# Fitting an antibody to a KilA-N domain protein

One leucine on the target sat where the antibody's heavy and light chains met, touched by both. Around it lay nonpolar patches, polar groups and a scattering of charges. The target was a KilA-N domain-containing protein from Bacteroidota, and the binder was an antibody Fv.

Target sequence: MEHIFQYNNQNITFQLGNGDVMVNATQMAKPFGKTTKDYLKTQSTNELLQALSSRRKILLTDLVVVTNGGSNPGTWMHEDIALDFAQWLSIDFKLWCND

Starting binder: VH: QVQLVQSGAEVKKPGSSVKVSCKASGGTLYNFPISWVRQAPGQGLEWMGWILQLLGMTNYAQKFQGRVIITADESSNTAYMELNSLKSEDTAVYYCAKGARNYGDPGKSSSHFALDIWGQGTMVTVSS VL: DIVLTQTPLSLPVSLGDQASISCRSSQSVVLRGGQENLHWYLQKPGQSPKLLIYKASNRFSGVPDRFSGSGSGTDFTLKISRVEAEDLGVYFCSQVSVDMKITFGAGTKLELK

Structure prediction before any mutation:
């Protein structure tokens, strides 16, 4: 089930799965001219991913998923990572996501 | 269909190093964990470590920590395993293997990381 | 680290027999959502291992339905309803922990009597 929200005229797609929400991080990053690849390379992100994986018993490969086709291709992030990604993008965007 | 092709057999002296390559065709390695697993003659399977380029991460089995270096090159779609300070007990067939990922919706937690595609293996013999 | 104990280590059979192989883990292999992250591989003589069963009970593509996996928590079983010559080889169970470390059982050699 998909939900679409707008931020600065950018559609950001959310998708429900097994009770968890995945967010299209490629779409999220677009208004800021930043890439998911740059975020995923950082040591702090690495540490966060490992901690969330252990705490939630979710494989690393389920916290970050890449799709190449369909209506919303790109890198998708589990909701717990997506909030941190939003803060990395900008403080104003993080506050919008909290709402 | 992804296929993994490994470099050829090697004969090494104790104390030296070996670097085995694992080249993929039919798909990218970038988004998948690539594991290295070895098998000594007549023995079982022993996981050595993996690389996941997507997240810039490597993970090594405790036994090999400090002796193994796993790398990958995105442009050549090739993973590498280097084992240093070789001993006779390192004589084994070395496999690369791709971690599986379900082709489903992102919101379905269905990933299992089973090793679905294996290379043909590379025999490394360590002898005087 | 999670230890996988396979029994038996050797399983002599006649063709057409039922075969049953046990894998016991030292800790639960269940991930979020109730998924058992335990897998089975078959290595035929002179070949690379091949994925047979993933997530305890799911047959991988091309695996005949005479193979079935079952179990939960710490106790897992692989069954072959009627052994064929092509099924001979060594069966390994394997688990992937949440930090994506992998361990293998010692293997069970399925061989003719």
């Amino acid at each position: 089930m998909e939900h679409i929200f707008q931020y600065n005229n950018q559609n950001i797609t959310f998708q429900l799965g097994n009770g968890d929400v995945m967010v299209n991080a490629t779409q999220m990053a677009k208004p800021f001219g930043k890439t998911t690849k740059d975020y995923l390379k950082t040591q702090s992100t690495n540490e966060l991913l490992q901690a969330l994986s252990s705490r939630r018993k979710i494989l690393l490969t389920d916290l970050v998923v890449v799709t190449n086709g369909g209506s919303n291709p790109g890198t998708w992030m589990h909701e717990d990572i997506a909030l941190d990604f939003a803060q990395w993008l900008s403080i104003d965007f993080k506050l919008w996501c909290n709402d | 269909q992804v296929q993994l092709v490994q470099s050829g057999a090697e004969v090494k002296k104790p104390g030296s190093s070996v670097k085995v390559s694992c080249k993929a065709s039919g798909g990218t390695l970038y988004n998948f964990p690539i594991s290295w697993v070895r098998q000594a003659p007549g023995q079982g399977l022993e996981w050595m470590g993996w690389i996941l380029q997507l997240l810039g991460m490597t993970n090594y089995a405790q036994k090999f920590q400090g002796r193994v270096i796993i790398t990958a090159d995105e442009s050549s779609n090739t993973a590498y395993m280097e084992l240093n300070s070789l001993k006779s007990e390192d004589t084994a067939v070395y496999y690369c293997a791709k971690g599986a990922r379900n082709y489903g919706d992102p919101g379905k937690s269905s990933s299992h990381f089973a090793l679905d595609i294996w290379g043909q293996g590379t025999m490394v013999t360590v002898s005087s | 680290d999670i230890v996988l104990t396979q029994t038996p280590l050797s399983l002599p059979v006649s063709l057409g027999d039922q075969a049953s192989i046990s894998c016991r883990s030292s800790q639960s292999v269940v991930l979020r959502g109730g998924q058992e992250n335990l897998h089975w591989y078959l290595q035929k003589p002179g070949q690379s291992p091949k994925l047979l069963i993933y997530k305890a009970s799911n047959r991988f593509s091309g695996v005949p339905d005479r193979f079935s996996g079952s179990g939960s928590g710490t106790d897992f079983t692989l069954k072959i309803s009627r052994v064929e010559a092509e099924d001979l080889g060594v069966y390994f169970c394997s688990q992937v922990s949440v930090d994506m470390k992998i361990t293998f059982g010692a293997g069970t050699k399925l061989e003719l009597k």

Numbering runs sequentially along each chain, making that leucine L60. Binder residues are labelled heavy or light, and unlabelled residues belong to the target. A script made each mutant from the best design so far, the incumbent. Every structure and binding effect here was computed, not measured.

## The heavy-chain loops and their light-chain neighbours

Heavy G56S+G107F replaced two glycines, the first grazing N46 and the second brushing Q15, G17, N18 and M22. It seemed to leave predicted affinity higher, and the mutant became the incumbent. Heavy S56 made a backbone hydrogen bond to N46, while heavy F107 lay against Q15, L16 and G17. The ring probably covered surface that glycine could not, though neither mutation was tested alone.

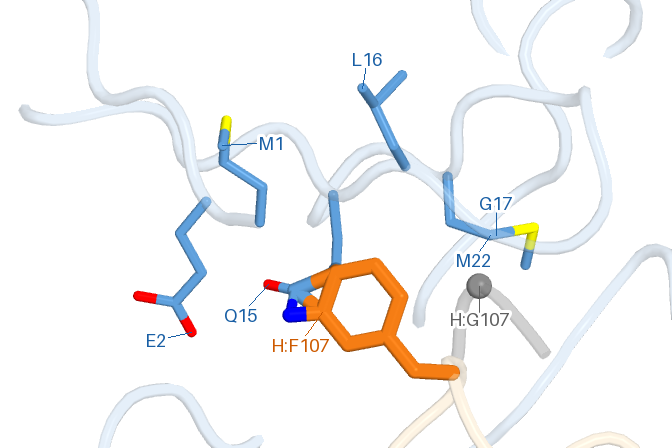
Heavy G107F, with the old residue in gray, the new in orange, and target residues including Q15, L16 and G17 in blue. Only one of the repeated predictions is pictured each time, with dashes for its possible hydrogen bonds; some don't hold up in repeat predictions, and the text doesn't count them.

Heavy S111G + light L31V removed a hydroxyl bonded to T61 and shortened a leucine resting on L59. Carrying both, the binder matched the incumbent in predicted strength, so neither was kept. Heavy G111 made a backbone hydrogen bond to D62, and light V31 only skimmed K57. New backbone bonds from heavy F107 and heavy S109 to N18 may have offset the losses.

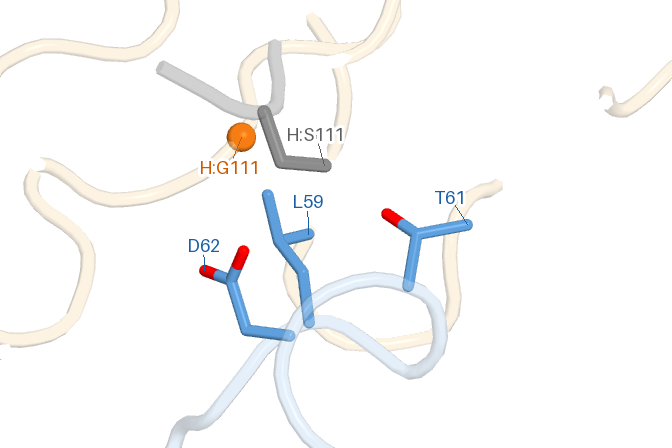
Heavy S111G beside target L59, T61 and D62.

## Around L60 and T61

Light M100N exchanged a methionine that lay against L60 and T61. What it did to predicted binding was improve it, and it was carried forward. Light N100 touched L59 and L60 and hydrogen-bonded to S53 and the L60 backbone. Elsewhere, heavy N102 and heavy G104 gained backbone bonds with N68, while light V98 lost its bond to S53. The amide probably suited this spot because it could satisfy polar groups that methionine could not.

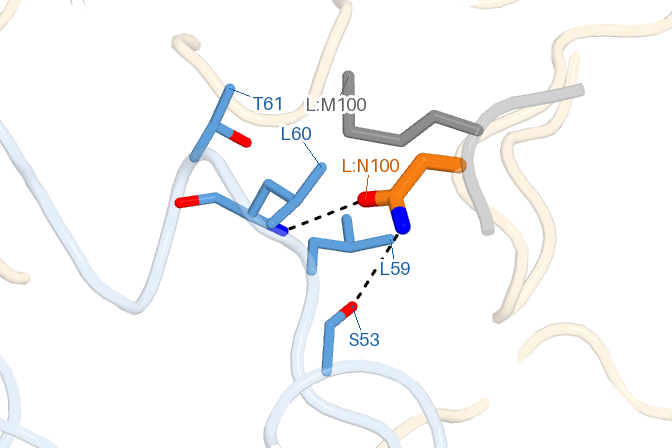
Light M100N among target S53, L59, L60 and T61.

Heavy H112S + light V98P changed a histidine grazing T61 and a valine against K57. Computed affinity appeared to stay where it was, and so did the incumbent. The serine settled onto T61, and the proline kept the K57 contact. The backbone bonds to N68 disappeared, suggesting that they were not essential.

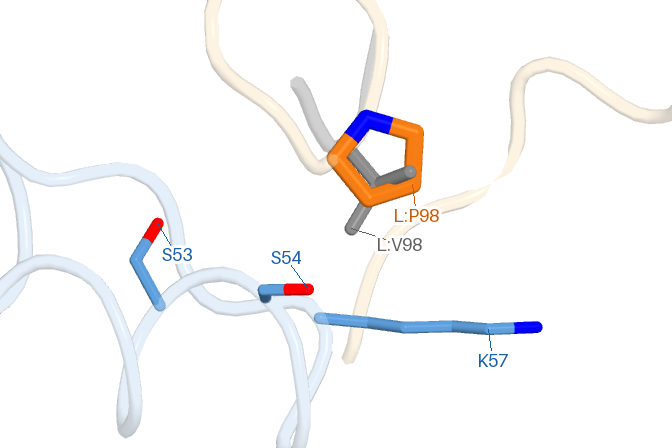
Light V98P near target S53, S54 and K57.

Heavy S111T added a methyl group to a serine that by now had no lasting target contact. With it, the binder formed a modelled interaction about as strong as the incumbent's, and it was set aside. Threonine found no steady partner either, which probably explained the indifference.

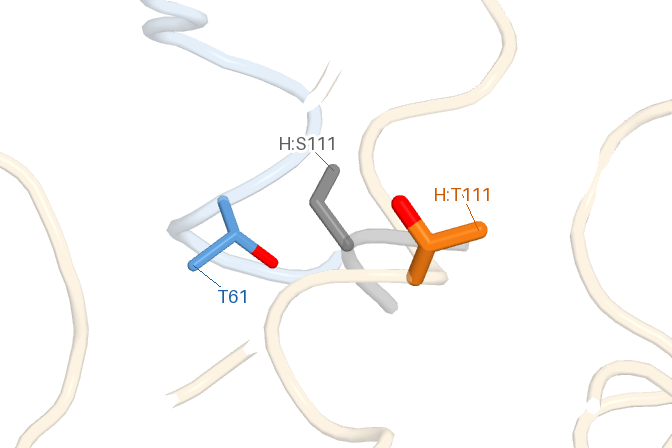
Heavy S111T near target T61.

## The acidic patch and the nonpolar face

Heavy M57N+H112N + light R32Q altered three places. The methionine had covered N46, L49, Q50 and L60, the histidine had grazed T61, and the arginine had formed salt bridges with D20 and D80. The effect was to reduce predicted binding, and the mutant was dropped. Heavy N57 kept only L60, heavy N112 rested on T61, and light Q32 offered D20 a hydrogen bond in place of the salt bridges. Lost nonpolar coverage and lost charge pairing were both plausible causes.

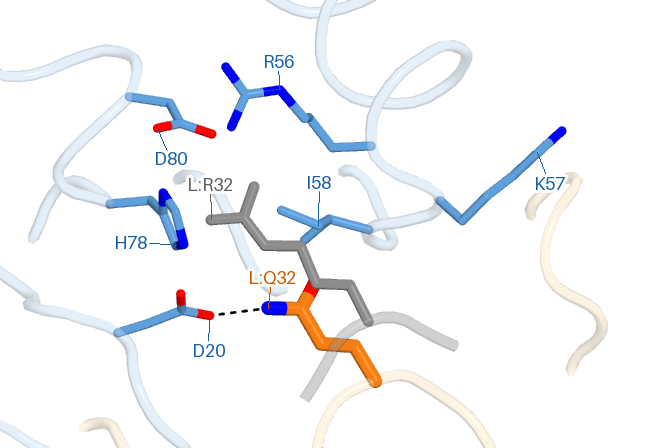
Light R32Q with target D20, R56, I58 and D80.

Heavy L54F put a ring in place of a leucine touching L40 and V66. It seemed to leave predicted affinity unchanged, and the leucine stayed. The phenylalanine lay on V64 and V66, apparently trading one nonpolar contact for a comparable one.

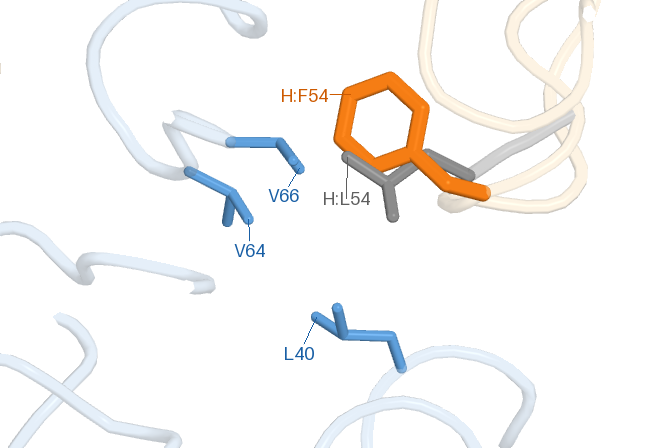
Heavy L54F beside target L40, V64 and V66.

Heavy N31A + light L31V trimmed residues resting on V66 and L59, respectively. Carrying the pair, the binder was expected to hold about as well as the incumbent, which remained. Both smaller side chains kept their partners, so the extra atoms had probably contributed little.

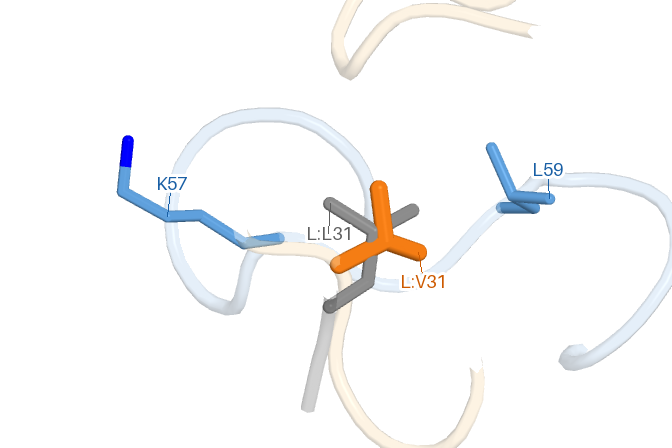
Light L31V near target K57 and L59.

## The surfaces under CDR-H3 and CDR-H2

Heavy P106M replaced a proline nestled against Q15, M22, V65 and W76. What this did to computed binding was weaken it, so the proline was retained. Methionine reached the same residues, but the loop's backbone bonds to N68 vanished, as did the contact of light N100 with L59. Since the N68 bonds had been lost harmlessly before, a likelier explanation was that proline's compact, rigid ring held the loop in a suitable shape.

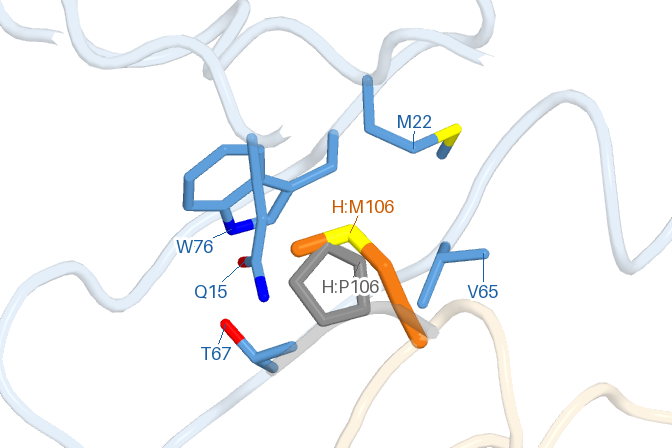
Heavy P106M with target Q15, M22, V65 and W76.

Heavy L54F+L55G+H112N changed the leucine on L40 and V66, its neighbour on L40, L49 and V64, and the histidine near T61. Predicted affinity came out lower, and the incumbent stood. Heavy F54 touched L40 and V64 and heavy N112 touched L59, but heavy G55 had no stable contact, losing even the leucine's backbone bond to N46. Because heavy L54F alone had been neutral, stripping the side chain from heavy position 55 was the leading suspect, though it was not isolated.

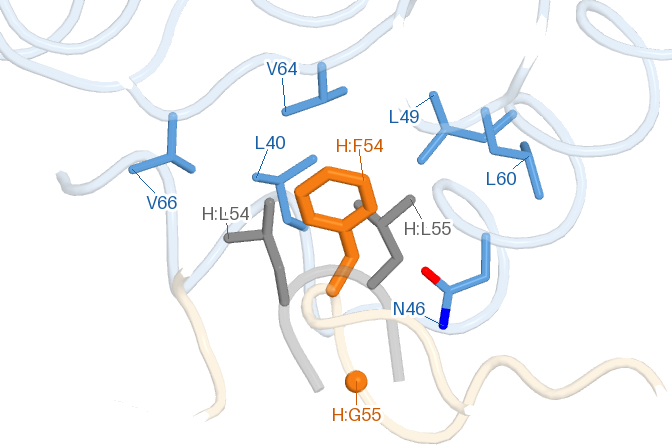
Heavy L54F+L55G facing target L40, L49, V64 and V66.

Heavy Y30I+N102Y+P106R replaced a tyrosine on K37, an asparagine touching V65 and backbone-bonded to N68, and the proline by W76. With these, the binder's modelled interaction was far weaker than the incumbent's, and all were discarded. Heavy I30 and heavy Y102 made no sustained contact, and heavy R106 reached only T67. Heavy F107 shifted from L16 toward V65 and W76. A long, charged residue in proline's largely nonpolar seat may have rearranged the loop, although the other mutations could have shared the blame.

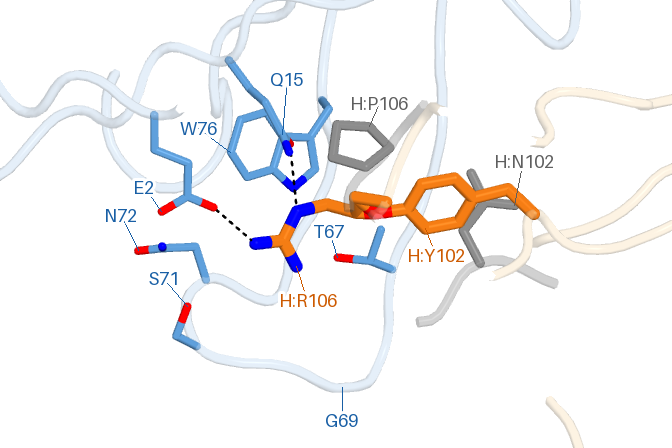
Heavy P106R+N102Y with target residues including Q15, T67 and W76.

## Along the stretch from L59 to N68

Heavy L52F+R101T+N102I changed a leucine grazing T61, an arginine grazing N68, and the same asparagine at V65 and N68. Its effect was to improve predicted binding, and it became the incumbent. Heavy F52 pressed against T61, while heavy T101 still only brushed N68 and heavy I102 had no steady partner. The larger ring may have filled a gap, but the contacts could not assign the credit.

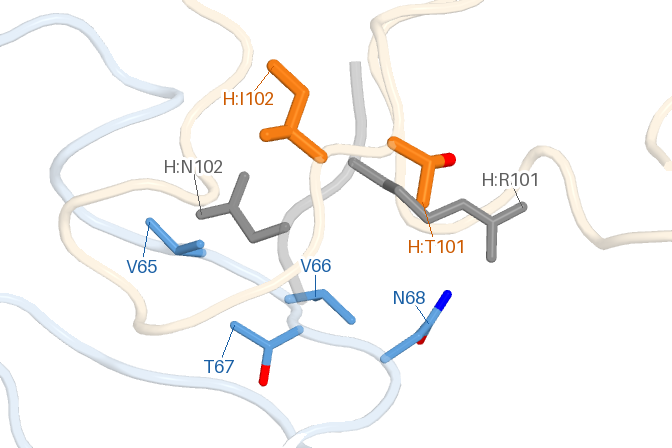
Heavy N102I+R101T alongside target V65, V66, T67 and N68.

Heavy P33Q + light S97I replaced a proline on T61 and a serine at the edge of L59. It appeared to leave computed affinity far lower, and was rejected. The glutamine lost hold of T61, and the isoleucine still scarcely reached L59. Heavy L55 also lost L49, and heavy D105 lost Q15. Such scattered losses hinted at a shift in the binder's seating, which either mutation might have caused.

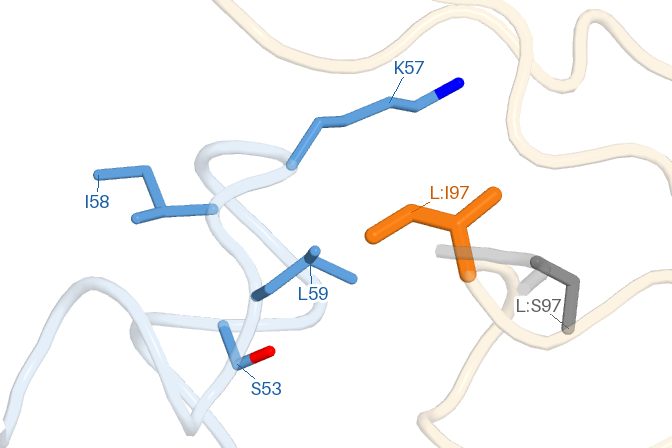
Light S97I near target S53, K57, I58 and L59.

Heavy L55F+H112D enlarged the leucine lying on L40, L49, L60 and V64, and swapped the histidine grazing T61 for an acid. Carrying them, the binder equalled the incumbent in predicted strength without displacing it. Heavy F55 kept the leucine's partners, and heavy D112 stayed marginal. Set beside the glycine mutant, this suggested that the patch needed nonpolar bulk but accepted more than one shape.

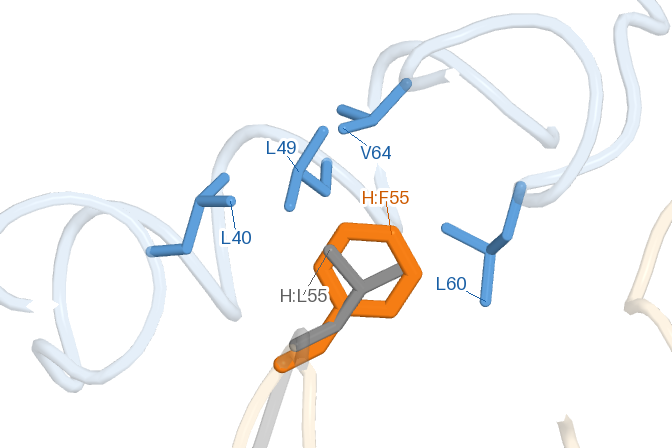
Heavy L55F against target L40, L49, L60 and V64.

Heavy Y103R+H112S + light V98P changed a tyrosine on N68, the histidine near T61 and the valine on K57. What it did to predicted binding was essentially nothing, and it was not kept. Heavy S112 settled on T61, while heavy R103 only brushed N68 and light P98 only brushed S53. These contacts were probably minor, or their changes cancelled out.

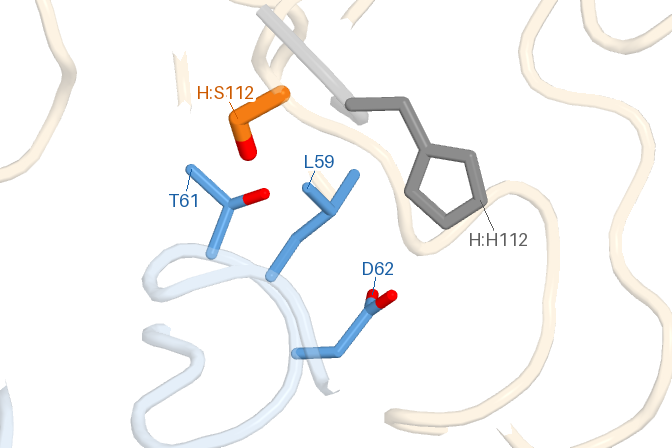
Heavy H112S beside target L59, T61 and D62.

## The whole interface

The best design carried heavy L52F+G56S+R101T+N102I+G107F and light M100N, and was predicted to bind far better than the starting antibody.

Final binder: VH: QVQLVQSGAEVKKPGSSVKVSCKASGGTLYNFPISWVRQAPGQGLEWMGWIFQLLSMTNYAQKFQGRVIITADESSNTAYMELNSLKSEDTAVYYCAKGATIYGDPFKSSSHFALDIWGQGTMVTVSS VL: DIVLTQTPLSLPVSLGDQASISCRSSQSVVLRGGQENLHWYLQKPGQSPKLLIYKASNRFSGVPDRFSGSGSGTDFTLKISRVEAEDLGVYFCSQVSVDNKITFGAGTKLELK

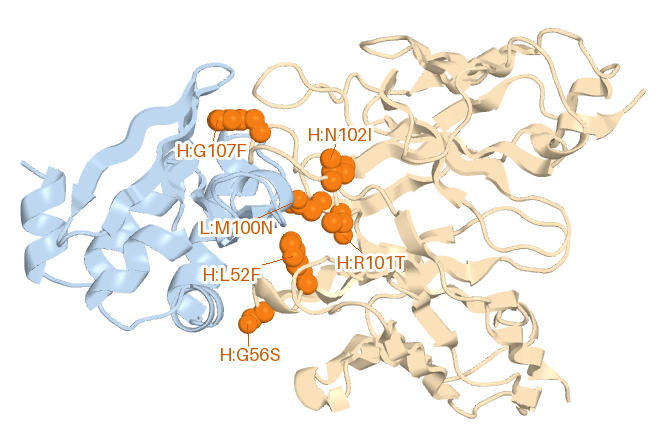
The final complex, with the target in pale blue, the binder in pale orange, and side chains that differ from the start as orange spheres.

The predictions favored nonpolar coverage of two surfaces. On the face formed by L40, L49, L60, V64 and V66, that meant leucine or phenylalanine at heavy 54 and heavy 55, with methionine at heavy 57. On the strands around Q15 and M22, it meant proline at heavy 106 beside phenylalanine at heavy 107. Heavy P33 and heavy F52 covered T61. Much of this evidence came from combined mutations, so individual contributions remained uncertain.

They also favored polar groups with specific partners. The clearest was asparagine at light 100, bonding to S53 and the L60 backbone. The best design also kept arginine at light 32 against D20 and D80, and serine at heavy 56 by N46. Heavy 31, heavy 111, light 31 and light 98 tolerated the substitutions tried.

The changes to avoid, by these predictions, were replacing heavy P106 and, less certainly, replacing heavy P33, shrinking the nonpolar side chains at heavy 55 or heavy 57, or removing the charge at light 32.